# Fitting a nanobody to the pyrimidine 5'-nucleotidase YjjG

A protein surface that mixes oily and charged groups poses an awkward chemical problem. Covering nonpolar side chains is generally favourable, but polar groups that lose their water need new partners. This site on YjjG, a bacterial pyrimidine 5'-nucleotidase, presents just such a mixture.

The target sequence is: MKTYRAILFDLFDTVVDFHAERLPQVRIGEQTLFSTSGVVYDVLREYAPHIAFDAFYDAFRESWRQIEARRKAELREYPSPVRFRRLLELLQLEALPEDVVERLVRAHMETWARGADLPEENRRLLVRARERFRLGLVSNFDHPPTARRILRDFGIHDLFETIVISAEVPWRKPHREIFFRALAPLGVSPREVLFVGDTFEADILGAKSIGMDAAWLNRRGEEVPDDGVDPDYVISRLDELAVVLGL

The starting nanobody (VHH) sequence is: EVQLLESGGGEVQPGGSLRLSCAASGFTFRNYVLSWYRQAPGKQREWVSTISVGGRTYYAESVKGRFTISRDNAKNTLYLQMSSLRAEDTAVYYCATYPDTRDTQPGDFEMYWGQGTLVTVKP

Modelled complex:
């Protein structure tokens, strides 16, 4: 009988859901978007009132696209200030001091966090699991203080013995280093661990590649990818893990 | 490209029911988050309900217990079952969608909108 000592969880879209509709609305032409960009723009205008919102918004979107492309190519996390320095470069404002970058990051992240939600069934599952297993989090995320604040605001921070966020590593899932960073404080071998996540490549292939078992949270009802690796469990909601773990 | 077409609006008495539909095309429906919004005359568009790619549902407090959102991935259709309708529910109802993508996290969520369907609850 397979017995685990620890359960590692992905954070966003596994434990905590994201609701873009809770973000402020901005208008681009006739289109309405949910975006942090309006709040970030209000801060930037204090330093660069000559930049029109449309020009700012184009740079806001392009800076994210460029940094995300680097993250994927390198399996390396780039913290949120890197994206916002790139934003300023695209606007020819790179001479602005670092504390402006920090203000932009704060405006963005405080606003983005409004979209976070913890489903009550997920909270109940984690509380029950904590009674029998050591719990950890492994998150690909570019602003560790925001992730930790979200966990504290939902009252689940202390359920996790270890919290590993890629911007602090700085490798991202599926890179093996982020997983070993989570395992080391727990003093367990990978074969004693179940990894739970929603992203097949980052979470499932990543976990399996270092010898952990993996539970795939298949939110979309997709077929298991045909790449020679099967998850040990497939669930559609996080609370189904109670059956898997005999809770 | 991305197309969303609402239907099912009309006039209804207070306390009545309507079912709205939103037919979608031009994208992989099951990979998108889907929502209903409404806009009353002279007001800003407001969020009503969301259904995630995994089927979890969320509701604005003003409609909780009265409206039910659902999706049929086989028919590429989003639904809103409205019951116990009130005068304040009178609005143009819009379906909206955005990709369930971590590639846009954090920062920018481009949404696509339908044309809307009018719901009128008689005084």

Numbering is sequential along each chain and follows no antibody scheme. Every structure and effect on binding here is computed rather than measured. Each trial modifies the best design so far, called the parent sequence, and is compared with it.

Trial 1. Does the nanobody hold the target more tightly after changing glycine 107 to tyrosine in CDR3, its third binding loop? Result: seemingly not; its predicted grip stays similar, and the parent sequence stands. The backbone of Gly107 hydrogen-bonds to target Ser35 and Thr36. A bulky ring could disturb such a close approach, but the variant cannot be placed reliably, so the contacts leave this tie unexplained.

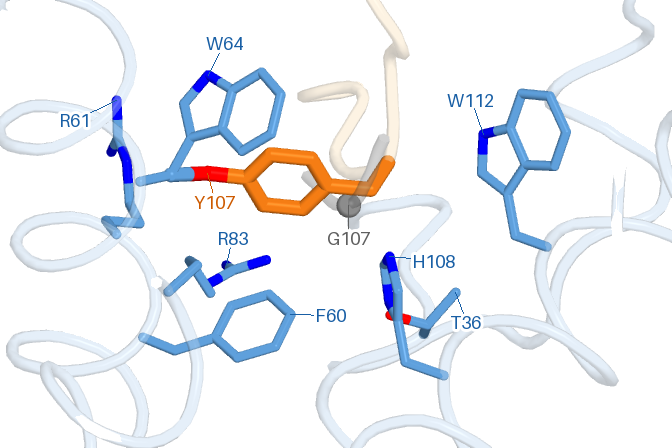
Glycine 107 to tyrosine, with the old side chain gray, the new one orange, and target residues including Thr36, Phe60 and Trp64 blue. Dashes in these pictures mark polar contacts in a single prediction; the description keeps to bonds found in a majority of the models.

Trial 2. If we change aspartate 100 to valine in CDR3, should the binder improve? Result: no, expect no meaningful change, so Asp100 stays. It forms salt bridges with target Arg219 and Arg220 but also lies near the target's negative Asp13. Valine might remove attraction and repulsion together, although its modelled position is too uncertain to confirm that trade.

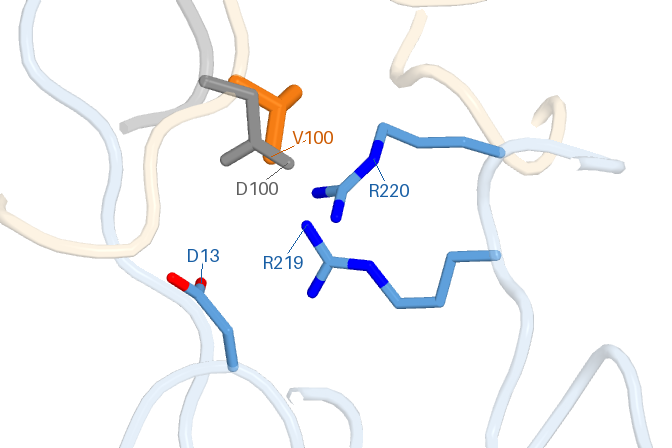
Aspartate 100 to valine, beside target Asp13, Arg219 and Arg220.

Trial 3. How does changing methionine 111 to isoleucine in CDR3 affect the bound state? Result: it is predicted to be stabilised, and Ile111 joins the parent sequence. Methionine rests against target Phe34. Isoleucine also reaches target Gln25, Thr32 and Leu33 and makes a backbone-to-backbone hydrogen bond with Thr32, while binder Glu110 loses contact with Leu33. Isoleucine branches close to the backbone and favours extended conformations, which probably suits pairing with this target strand.

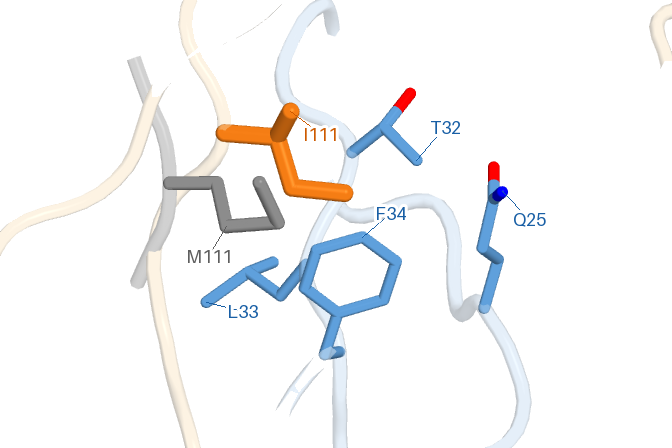
Methionine 111 to isoleucine, with target Gln25, Thr32, Leu33 and Phe34.

Trial 4. Does changing glycine 107 to serine and aspartate 108 to leucine, both in CDR3, tighten the hold? Result: seemingly not; the predicted grip loosens, and neither is kept. Ser107 lacks glycine's backbone hydrogen bonds and only grazes target Phe34 and Trp64. Leu108 lies against target Tyr57 and Arg61 but gives up aspartate's hydrogen bond to Tyr57 and contact with Leu33. Either replacement could be responsible.

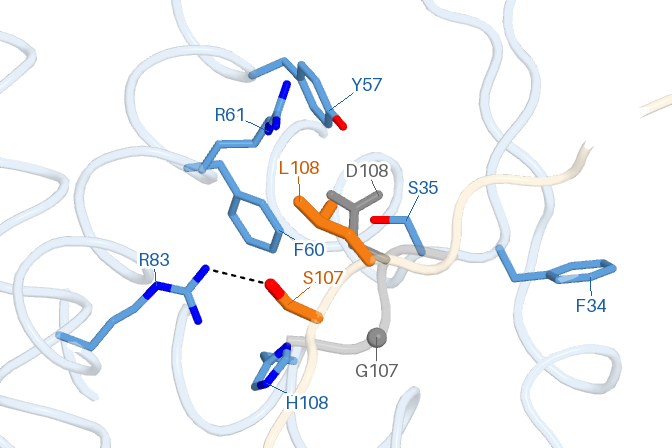
Glycine 107 to serine and aspartate 108 to leucine, with target Phe34, Ser35, Tyr57 and Arg61.

Trial 5. Should we expect improvement from changing glutamine 105 to tyrosine and isoleucine 111 to glutamate in CDR3? Result: no, expect a steep decline; both are dropped. In the parent sequence, Gln105 touches target Trp64 and Ile111 lies along the target strand. The variant has no dependable placement. Extra bulk at 105 or charge at 111 could be at fault, and this trial cannot separate them.

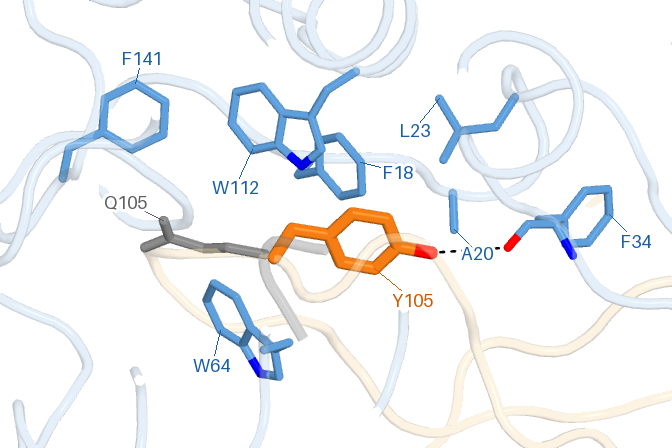
Glutamine 105 to tyrosine, with target residues including Phe18, Trp64, Trp112 and Phe141.

Trial 6. What does changing threonine 104 to isoleucine in CDR3 do to the bound state? Result: the modelled complex is greatly stabilised, and Ile104 is carried forward. Threonine has no consistent partner, whereas isoleucine nestles against target Phe12, Phe18 and Trp112, its backbone hydrogen-bonding to Trp112. Covering these aromatic rings with a nonpolar side chain probably drives the gain. Nearby, binder Asp103 and Gln105 gain hydrogen bonds to target Trp64 and His108, respectively, though binder Phe109 stops packing against target Phe34.

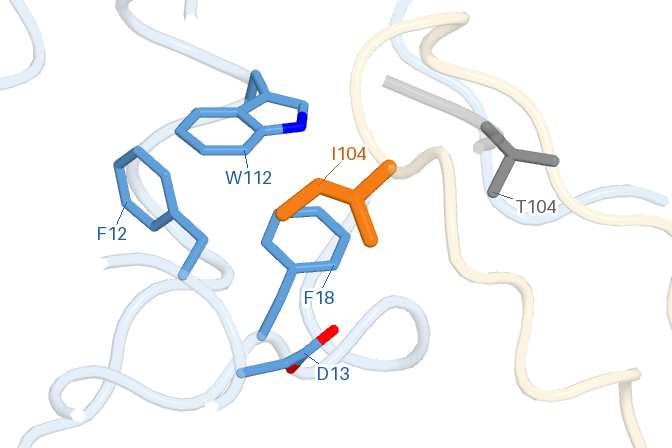
Threonine 104 to isoleucine, with target Phe12, Asp13, Phe18 and Trp112.

Trial 7. Does the glutamine 105 to isoleucine variant hold on more tightly? Result: seemingly not; its predicted grip loosens sharply, so Gln105 stays. Glutamine now touches target Trp64 and Phe141 and hydrogen-bonds with His108 and the backbones of Asn140 and Asp142. Isoleucine retains only the Trp64 contact, and binder Arg102 loses its salt bridge to target Glu222. Despite its aromatic neighbours, this position appears to need a side chain that can bond to the target's backbone.

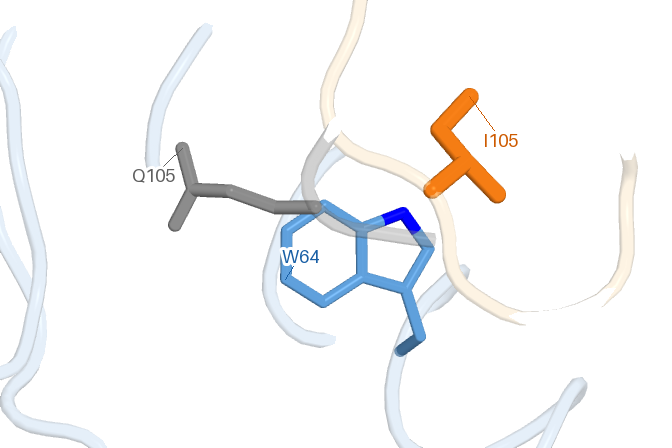
Glutamine 105 to isoleucine beside target Trp64, with the old binder overlaid on the new pose.

Trial 8. If we change aspartate 108 to valine, should the binder improve? Result: no, expect a large decline; the parent sequence is unchanged. Asp108 hydrogen-bonds to target Tyr57 and now forms a salt bridge with target Arg61. Valine touches target Tyr57 and Phe60 but can make neither polar interaction. Binder Tyr58, Tyr98 and Gln105 also lose hydrogen bonds, suggesting that the disturbance spreads.

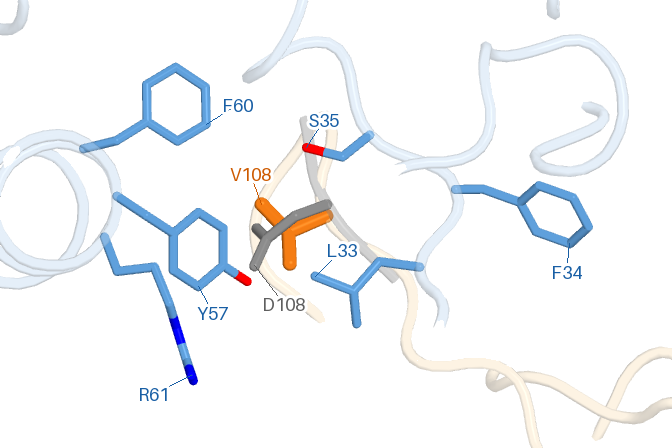
Aspartate 108 to valine, with target Ser35, Tyr57, Phe60 and Arg61.

Trial 9. How does the bound state respond to changing proline 99 to lysine along with aspartate 108 to valine, both in CDR3? Result: it is predicted to be strongly stabilised, and both enter the parent sequence. Val108 trades aspartate's polar bonds for packing against target Leu33, Tyr57, Phe60 and Arg61. Binder Arg102 gains a salt bridge to target Asp198, while binder Gln105 loses its bond to target Asp142. Valine alone fares badly, so the replacement at 99 makes the difference in this background, yet neither proline nor lysine there steadily touches the target. Removing proline's rigid ring may let the loop settle differently, but the contacts do not establish this.

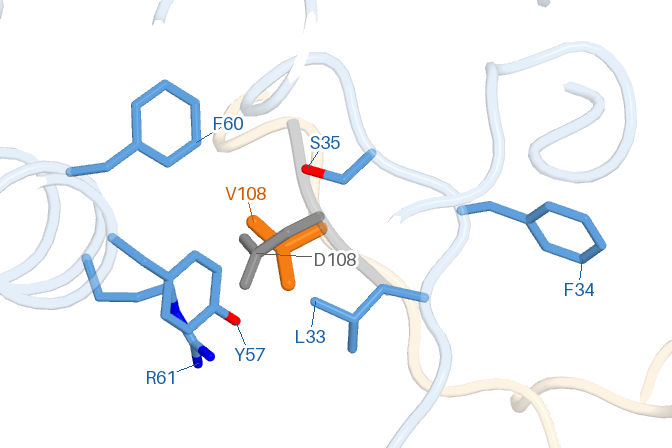
Aspartate 108 to valine in the double variant, with target Leu33, Tyr57, Phe60 and Arg61.

Trial 10. Does changing tyrosine 98 to asparagine in CDR3 strengthen the hold? Result: seemingly not; the computed grip is far looser, and Tyr98 stays. Tyrosine lies against target Ala20, Glu21 and Phe34, hydrogen-bonding to Glu21 and the Ala20 backbone. Asparagine is probably too short to do both jobs, though the variant yields no trustworthy complex to inspect.

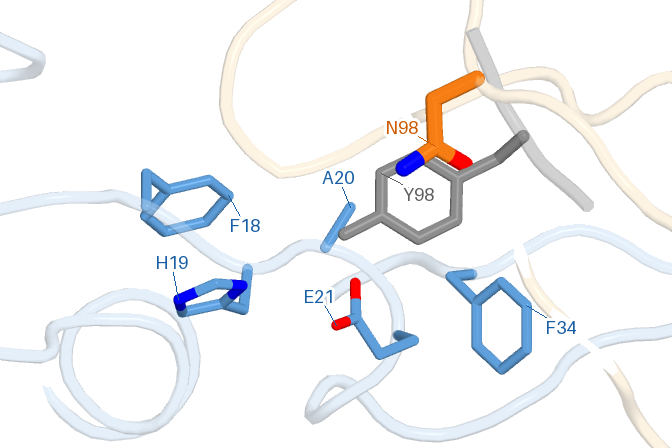
Tyrosine 98 to asparagine, with target Ala20, Glu21 and Phe34.

Trial 11. Should changing threonine 50 to asparagine in CDR2 improve the binder? Result: no, expect little difference, so Thr50 remains. Both residues touch target Glu21 and hydrogen-bond to it, suggesting that either small polar side chain can serve this carboxylate.

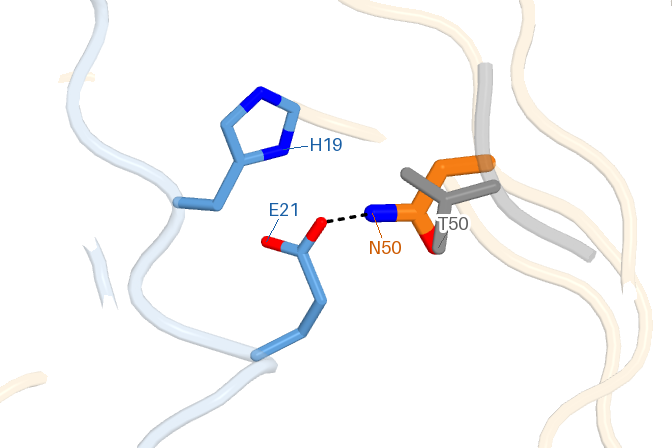
Threonine 50 to asparagine, beside target His19 and Glu21.

Trial 12. What happens to the bound state on changing arginine 56 to lysine in CDR2 and glutamine 105 to isoleucine in CDR3? Result: it is predicted to be severely destabilised, and neither is kept. Arg56 rests on target Pro119 and forms a salt bridge with Glu121, near the target's like-charged Arg237. Lysine preserves the charge, but the variant's contacts are uncertain. Losing the Gln105 amide could suffice, given trial 7, so lysine's own effect is unknown.

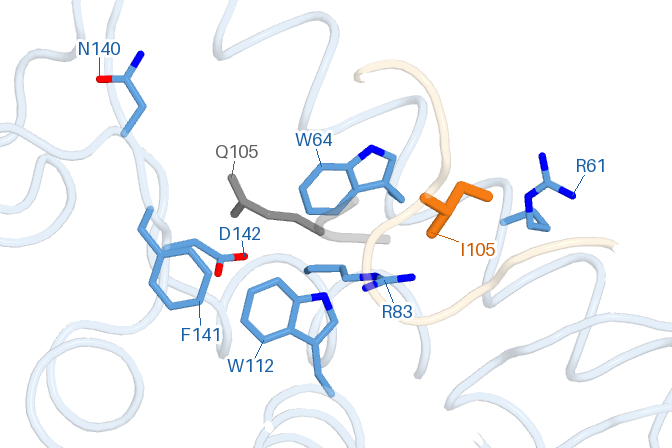
Glutamine 105 to isoleucine near target Trp64, Asn140 and Phe141, with the variant overlaid on the earlier design's pose.

Trial 13. Does changing only isoleucine 111 to glutamate give a tighter hold? Result: seemingly not; the predicted grip weakens greatly, and Ile111 stays. The nanobody adopts a different pose, in which Glu111 leaves the target strand and merely brushes target Lys72. The likely cause is the cost of burying a charge beside target Leu33 and Phe34.

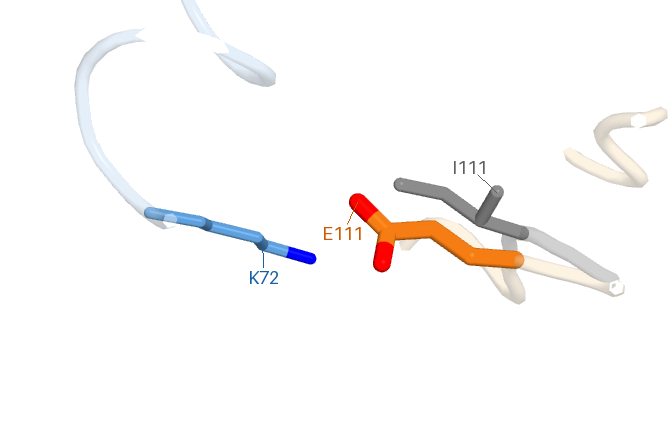
Isoleucine 111 to glutamate near target Lys72, with the old binder overlaid on the new pose.

Trial 14. If we change isoleucine 111 to threonine, should we expect improvement? Result: no, expect a large decline; the parent sequence stands. Threonine still touches target Leu33 and Phe34 and hydrogen-bonds to the Phe34 backbone, but loses contact with Gln25 and backbone pairing with Thr32. Binder Trp113 also loses its bond to target Thr32, and new contacts from binder Tyr37 apparently do not compensate. Threonine branches like isoleucine, so nonpolar bulk seems to matter as well as shape.

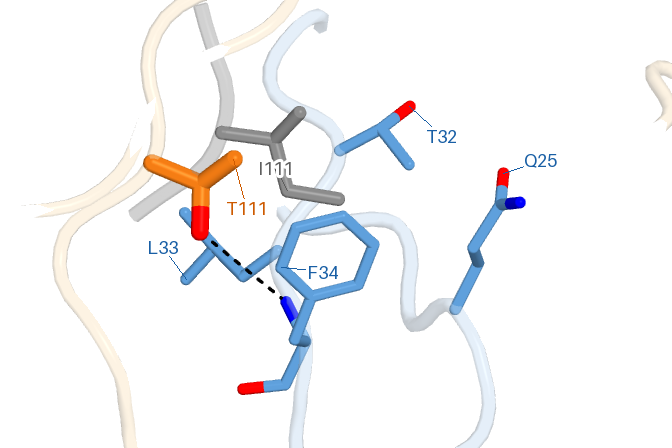
Isoleucine 111 to threonine, with target Gln25, Thr32, Leu33 and Phe34.

The best design overall comes from trial 9. It carries Lys99, Ile104, Val108 and Ile111, ranks far above the start in predicted binding, and has a confidently modelled interface.

Its sequence is: EVQLLESGGGEVQPGGSLRLSCAASGFTFRNYVLSWYRQAPGKQREWVSTISVGGRTYYAESVKGRFTISRDNAKNTLYLQMSSLRAEDTAVYYCATYKDTRDIQPGVFEIYWGQGTLVTVKP

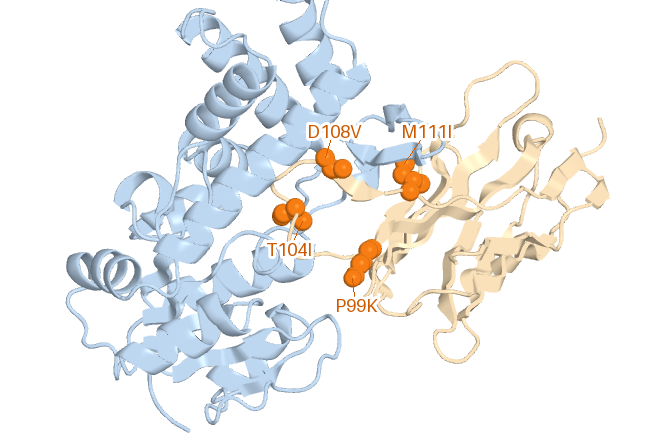
The whole final complex, with the target pale blue, the binder pale orange, and side chains that differ from the start as orange spheres.

What does YjjG want from a binder? The predictions favour an interface carried mainly by CDR3, with isoleucine at 104 against target Phe12, Phe18 and Trp112, and isoleucine at 111 along the target strand from Thr32 to Phe34. They also favour a ring that can hydrogen-bond at binder position 98, and glutamine's amide at 105 to reach the target backbone. Valine at 108 is favoured when lysine replaces proline at 99, while position 50 accepts threonine or asparagine.

The predictions argue against a charged or small polar residue at 111, trading the ring at 98 for a short amide, and a purely nonpolar side chain at 105. They also discourage giving up the binder's Asp108 while Pro99 remains in the loop.